Design review of a minibinder against a TatD family hydrolase

The target was a TatD family hydrolase from Armatimonadota, possibly a single domain of the full protein.

Target sequence: MFIDTHCHLNHERLRDDLQGCLERALAADVRKMIVVGYDGPSSEEALRLSLAHPGILYAAIGIHPHDATTWNDAIAARFRELARMDAVVAIGEIGLDFYRDLSPREQQYRAFEEQLRLAKELDLPVIIHCREAYEETLSVLAAHPLPGVMHCWGGTPEQAQRAASLGLALGFGGTLTFPSAQNVRDSAMCIAPEHLLLETDAPYLAPAPYRGRRNEPAFTRIVAEKLAGLRCLDLDQVASITTQNAYRLFPKLALPP

Starting minibinder, 63 residues: MKFIDVLGRLSPDDRFFFLESFIEFMEEEGVDLKNVSDEEIQEKMQKFLKEYSPELLKELKEQ

The predicted pose of the binder on its target:
Amino acid sequence: MFIDTHCHLNHERLRDDLQGCLERALAADVRKMIVVGYDGPSSEEALRLSLAHPGILYAAIGIHPHDATTWNDAIAARFRELARMDAVVAIGEIGLDFYRDLSPREQQYRAFEEQLRLAKELDLPVIIHCREAYEETLSVLAAHPLPGVMHCWGGTPEQAQRAASLGLALGFGGTLTFPSAQNVRDSAMCIAPEHLLLETDAPYLAPAPYRGRRNEPAFTRIVAEKLAGLRCLDLDQVASITTQNAYRLFPKLALPP
Amino acid sequence: MKFIDVLGRLSPDDRFFFLESFIEFMEEEGVDLKNVSDEEIQEKMQKFLKEYSPELLKELKEQ
């Protein structure tokens, strides 16, 4: 089986086709999906979806760096409340985005660091967003040792080894298949297998040969096939390695619904 | 196939994801979106479809 460790089934563009997405995912052997919040309302929706689909959908709750100005004590208190539910498997999506830079960097750091402290308090792993801020993000994570995944890995192989040395997993999605993304493929080939995770980031970043289409969790299988080719593994070996890694990082995925 | 013809053959939802992905691809290619010519858009779209989305290209040709 495969696990999509990062998708946005809480996105409005997937809402009318949610049942179809789930049916296609299960047919592709993608049997568990982490629905990732990025602000207060989307975090609430991730939980609602996970409770409606027990044993299949799980939630991450967090404030994305784009929305860092919305982070405050009231949201932190709400997230503590939501995290009581076994369906909440992680704090995320959190981190830094210096490419779009949609929130002041000071507030991005504050939200990131406070959510890392919240995750440690709650004994939950973290799901990390990073865009054009790998040195800065790794520096923060070195100061806040926690289980986590660098979602949608886009850094250099040297940075990948540094993330792995901090105990972080790396999430590989559709960009693994992009002709332009040799750095992503080199990273996936150079790290030890226990750091490999699969994801889609649906509805975004559909893998080749479908770039430009709406992505969906079923396409986790396409990413897995690409990873299998790169590492000279059978598809079943990729499934075993990445699923074991997902259960190790997100132990609540193994709990009975 | 011209850019406007591709957009016209897509549903509204497919058009949204195509445009988002194609704009991101042009940024990856270093294109200055404020000053891009129609000829360059056409060339980049053909590269995008051939290299990243051959299945979409196949479907568009079959329409």

The site consisted mostly of target loops, spanning F178 to S180, P203 to L205 and A208 to R214, together with R13 on a helix. The binder met it with its second, third and fourth helices. All structures and binding effects here were model predictions, and experiments might show something different.

Each mutant was made from the template, meaning the best design up to that point. Changes always refer to the binder, while R13 and all residues numbered above 63 belong to the target.

With D13→S and F48→D, predicted binding went down. On the second helix, S13 could not keep the aspartate's salt bridge to target R13. On the third, D48 only grazed R211, where phenylalanine had lain against R211 and G212. Binder S21 gained a hydrogen bond, but E20, E24 and E27 lost contacts. Either shortened side chain could have been responsible.

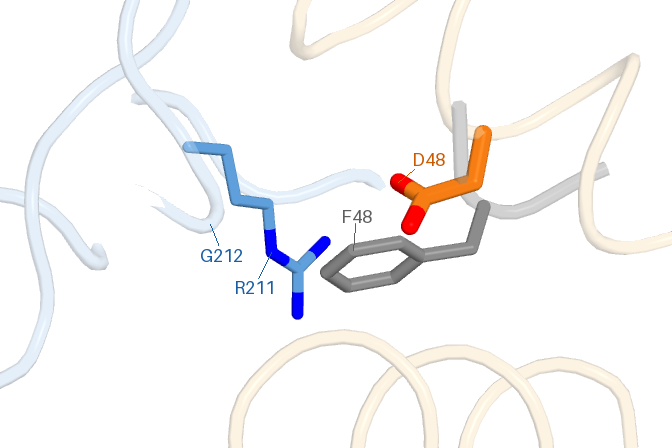
F48→D is shown near target R211 and G212, with the old side chain gray, the new one orange and target residues blue. Throughout, dashed lines are the polar contacts of just the one model drawn; the text counts only contacts that most of the models share.

The F18→H, Y52→V mutant was predicted to be a much weaker binder than the template, and it had no reliable placement on the target. F18 had made a backbone hydrogen bond to target G212. Y52, on the third helix, had touched F178, P179 and R211 and hydrogen-bonded to S180 and R211. A short, branched valine probably could not span those loops, though H18 may have contributed.

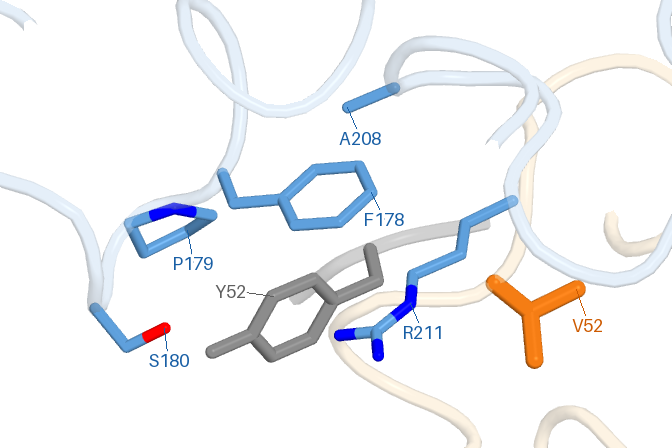
Y52→V is laid onto the earlier design's pose near target F178, P179, S180 and R211.

F25→E with E28→R, both on the second helix, was probably neutral for predicted binding. R28 gave up a salt bridge to target R211 and put a like charge beside it. However, E25 formed its own bridge to R211 and hydrogen-bonded to S180, and binder E24 also paired with R211. The neighboring acids may have compensated. The template was retained.

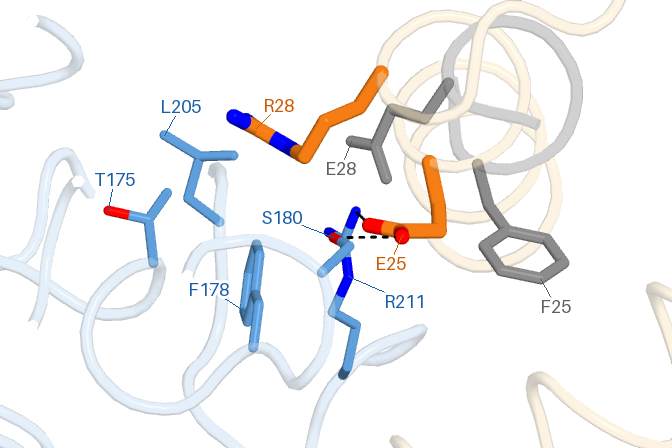
E28→R and F25→E are shown near target F178, S180 and R211.

F48→Y with Y52→D was a predicted regression from the template. Y48 hydrogen-bonded to the target backbone at R211 and G212, and D52 formed a salt bridge with R211. Position 52, however, lost its contacts with F178 and S180 and its backbone bond to R211, while binder S53 and E55 lost their bonds to P209. The new polar pairs apparently did not repay those losses.

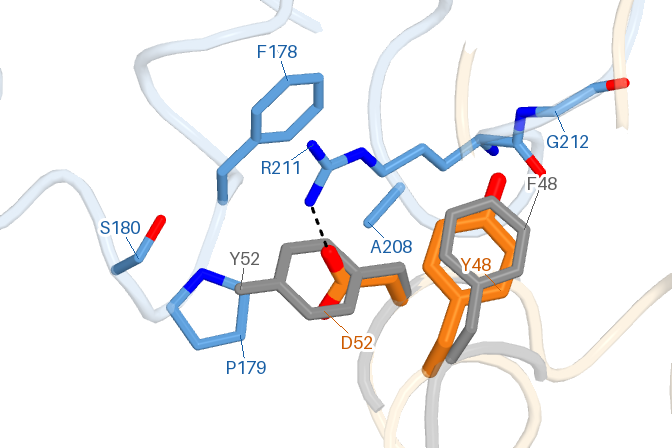
Y52→D and F48→Y are shown near target P179, S180, R211 and G212.

With E24→M and Y52→Q, predicted binding went up. M24 traded a salt bridge to target R131 for nonpolar contact with F178. Q52 let go of F178 and S180, but stayed against P179, kept the backbone bond to R211 and added a hydrogen bond to that arginine. Glutamine's length and neutral amide may have suited this spot, though the two changes were not separated. Despite contacts lost at binder E20, E27 and S53, this mutant became the template.

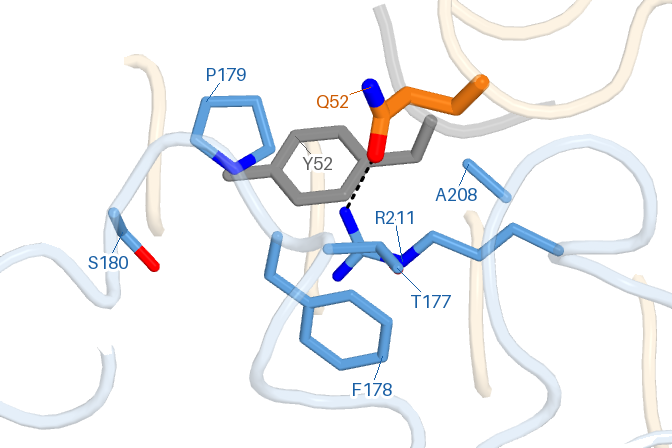
Y52→Q is shown near target F178, P179, S180 and R211.

The D13→E, E55→V mutant was predicted to be a stronger binder than the template. The longer E13 paired with target R214 in place of R13. V55, on the fourth helix, lost a backbone bond to P209 but still rested on P209 and Y210, rings that plausibly suited a nonpolar neighbor better than a carboxylate. Binder S21 also gained a hydrogen bond to the G212 backbone. Both changes were carried forward.

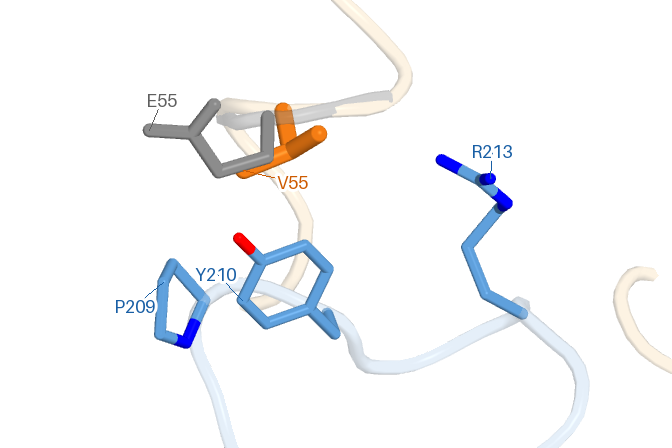
E55→V is shown near target P209, Y210 and R213.

F16→Q with S53→W probably made a far worse binder, and the model found no dependable pose for it. F16 had leaned on target R13. S53, in the loop before the fourth helix, had sat against R211 and hydrogen-bonded to its backbone. Tryptophan may have been too bulky for that close approach, but the loss of the F16 ring could also have mattered.

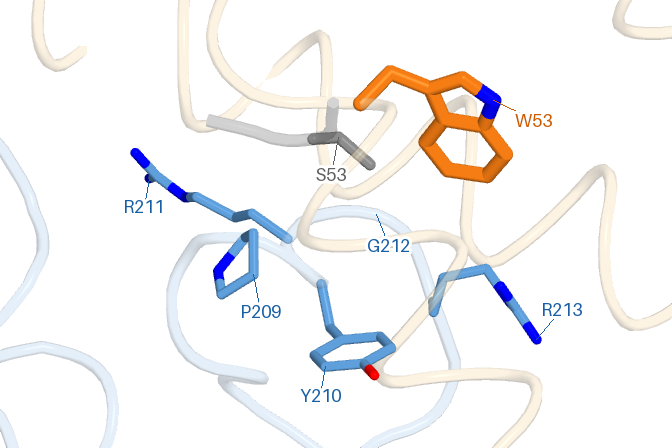
S53→W is laid onto the earlier design's pose near target P209, R211 and G212.

D14→N with F17→L was a step back in predicted binding. Position 14 only brushed target G212 in either form. F17, on the second helix, had nestled among R13, P203, R213 and R214, whereas leucine reached only R214. A flat aromatic ring can lie against proline and arginine side chains, so its loss was the likelier cause, although removing an acid near arginines may also have cost something.

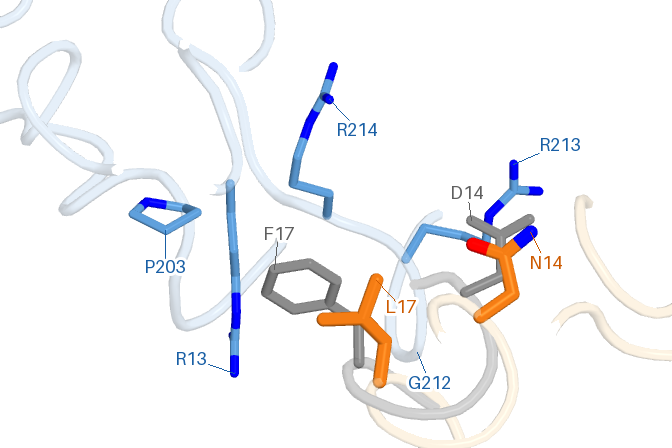
F17→L and D14→N are shown near target R13, P203, G212, R213 and R214.

With F17→Y and P54→F, predicted binding fell sharply, and no trustworthy complex emerged. Tyrosine added a hydroxyl to a ring already surrounded by target residues. Phenylalanine replaced a compact proline that had begun the fourth helix and touched target P209. Crowding at either position, or a disturbed helix start, could have explained the result.

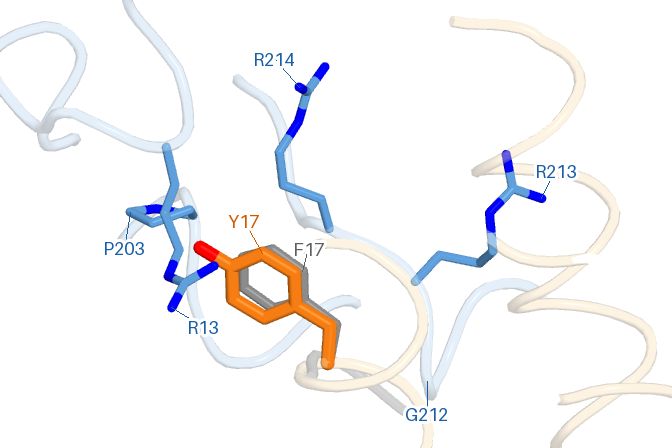
F17→Y is laid onto the earlier design's pose near target R13, P203, R213 and R214.

The M24→Q, K61→E mutant was about level with the template in predicted binding. M24 had rested on target F178 and L205, which Q24 only skimmed, and position 61 had no lasting target contact in either form. Methionine's nonpolar packing therefore seemed dispensable, at least with a neutral residue of similar length in its place. Neither change was kept.

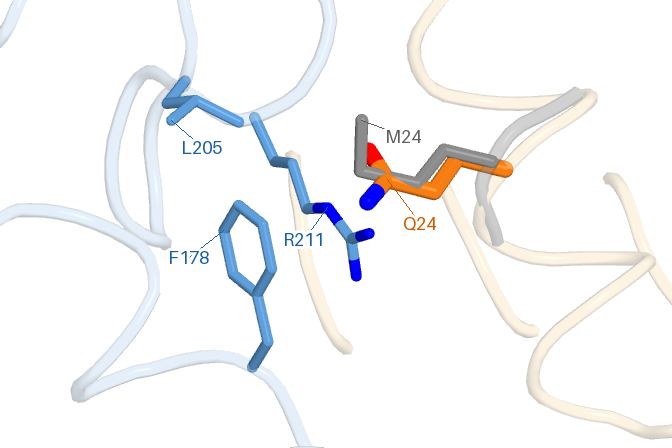
M24→Q is shown near target F178, L205 and R211.

E20→K with V55→Y was probably another neutral change in the predictions. K20 settled against target Y204, which the glutamate had hardly reached, and Y55 covered P209 and Y210 as valine had. Binder S53 lost its packing against R211. Position 55 appeared to have room for a large ring, but the template stayed as it was.

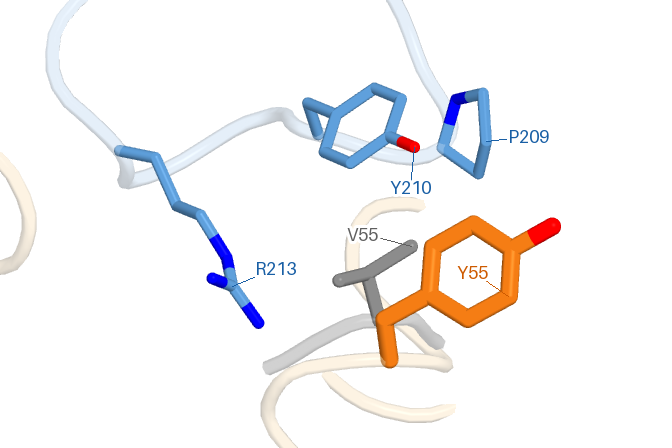
V55→Y is shown near target P209, Y210 and R213.

Q52→H with S53→Q was a large predicted regression, with no credible bound pose. Both original residues had hydrogen-bonded to the backbone of target R211, and Q52 had also touched P179. A rigid ring beside a lengthened side chain may have disrupted that close fit. This echoed the mutant containing S53→W, though neither tested position 53 alone.

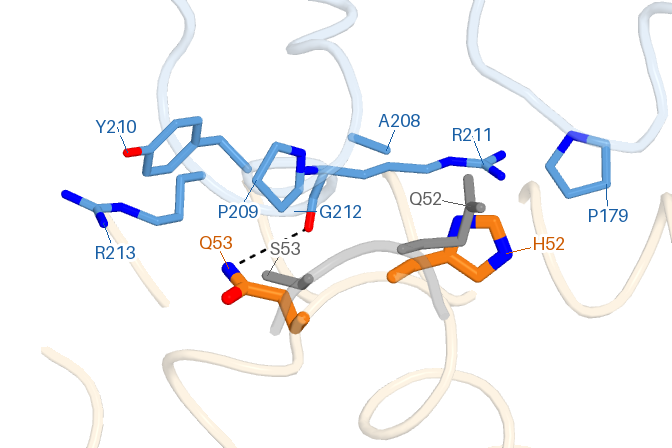
Q52→H and S53→Q are shown near target P179, P209, R211 and G212.

With D38→K and E62→A, predicted binding stayed put. These positions, on the third and fourth helices, had no persistent target contact before or after, so the shift in charge probably lay too far away to matter. Binder S53 again lost its packing on R211, suggesting that this contact was minor. The changes were not adopted.

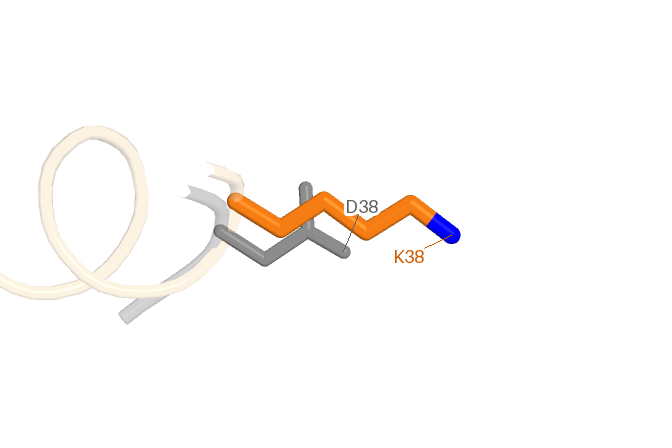
D38→K is shown with no target residue close enough to be drawn.

The F16→Y, F48→V mutant was predicted to be a weaker binder than the template. Y16 still lay against target R13, but V48 no longer reached R211. A new salt bridge from binder D14 to R213 did not make up the difference. The contacts pointed to position 48, although the hydroxyl at 16 could not be ruled out.

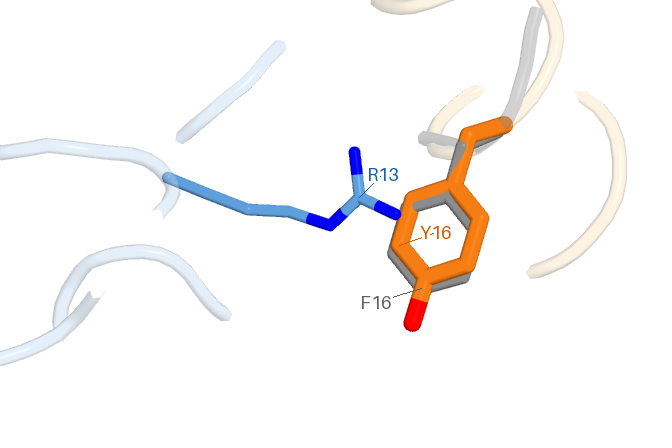
F16→Y is shown beside target R13.

F17→Q with F18→Q probably gave a much worse binder, according to the model. Q17 hydrogen-bonded to target R13 and the P203 backbone but lost the ring's broad packing. Q18 touched G212 without the former backbone bond. Binder F16 also came away from R13, while D14 gained a salt bridge to it. Polar contacts seemed a poor substitute for these aromatic side chains.

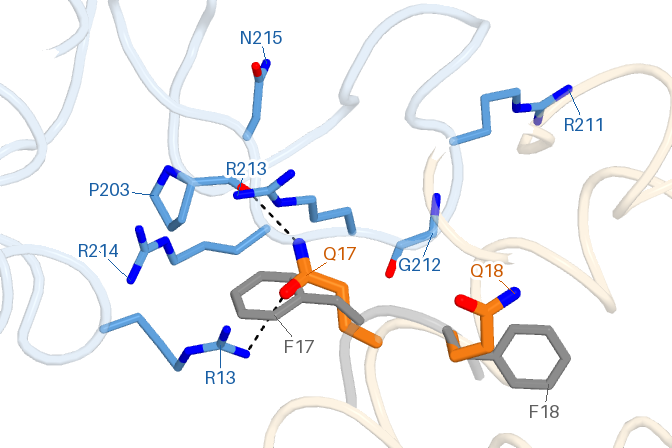
F17→Q and F18→Q are shown near target R13, P203, G212 and R214.

F17→L with F25→L fell far below the template in predicted binding. L17 again kept only target R214, while L25 leaned on R211, which F25 had scarcely touched. The drop exceeded that of the earlier L17 mutant, and the contacts did not explain why, especially as F25→E had been tolerated in another combination.

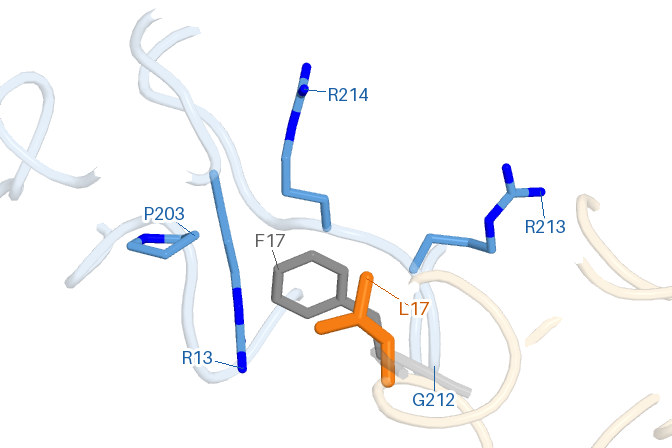
F17→L is shown near target R13, P203, R213 and R214.

With M24→E and V55→E, predicted binding went down. Both changes restored starting residues. E24 lost the packing on target F178 and only grazed L205 and R211, while E55 still touched P209 and Y210. Since Q24 and Y55 had each been tolerated, the likely problem was negative charge beside nonpolar surface at one or both positions.

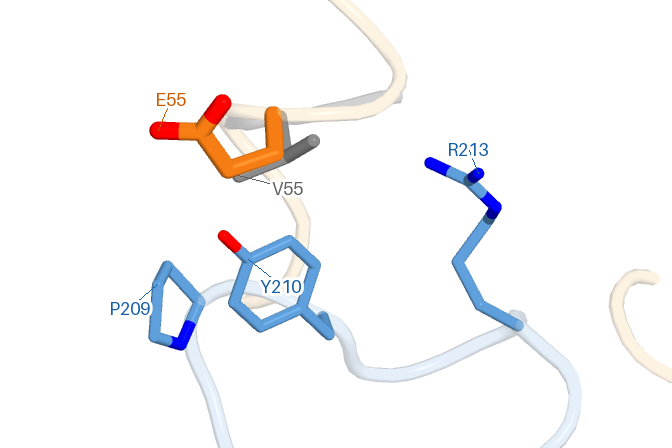
V55→E is shown near target P209, Y210 and R213.

The D14→E, E28→F mutant was predicted to bind more weakly than the template. Position 14 remained at the fringe of target G212. F28 lay against P179 and S180 but gave up the salt bridge to R211. Unlike the earlier R28 mutant, this one gained no replacement bridge, which may explain why it fared worse.

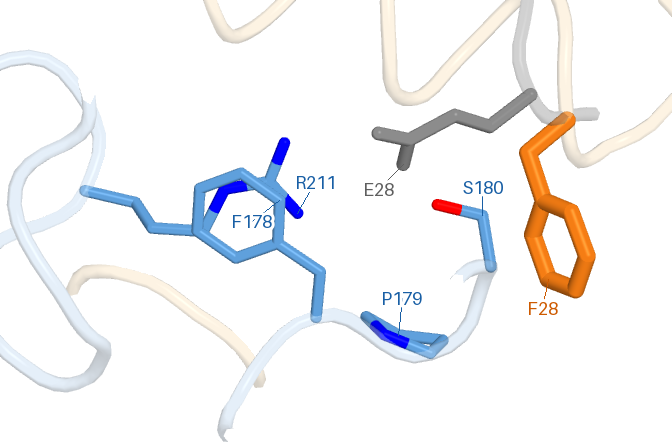
E28→F is shown near target F178, P179, S180 and R211.

The best design overall carried D13→E, E24→M, Y52→Q and E55→V. It was predicted to bind far better than the start, with a confidently modelled interface.

Final sequence: MKFIDVLGRLSPEDRFFFLESFIMFMEEEGVDLKNVSDEEIQEKMQKFLKEQSPVLLKELKEQ

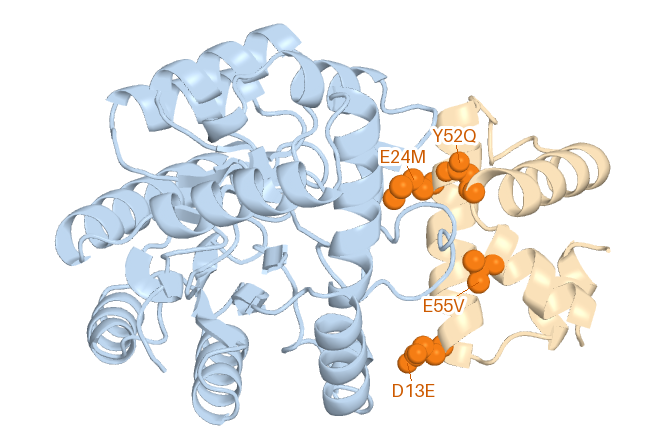
The final complex is shown with the target pale blue, the binder pale orange and side chains that differ from the start as orange spheres.

Because changes came in pairs, the preferences at individual positions remained inferences. The predictions favored a binder that followed the target loop from P209 to R214 closely, with hydrogen bonds from binder F18 and S21 to the G212 backbone and from Q52 and S53 to the R211 backbone. They most consistently favored phenylalanine at 17, among target R13, P203, R213 and R214, and at 48, against R211. Every mutant that replaced either ring fared worse, as did those altering F16, F18 or P54.

The predictions also favored glutamine at 52, with tyrosine workable, and a small serine at 53. Acids suited places where they could reach target arginines: E13 with R214, E28 or a neighbor with R211, and E59 with R213. Uncharged side chains were preferred at 24, beside F178 and L205, and at 55, over P209 and Y210. The moves to avoid were placing acids on both of those nonpolar patches, enlarging position 53, leaving R211 without an acidic partner, and trading aromatic packing for extra hydrogen bonds.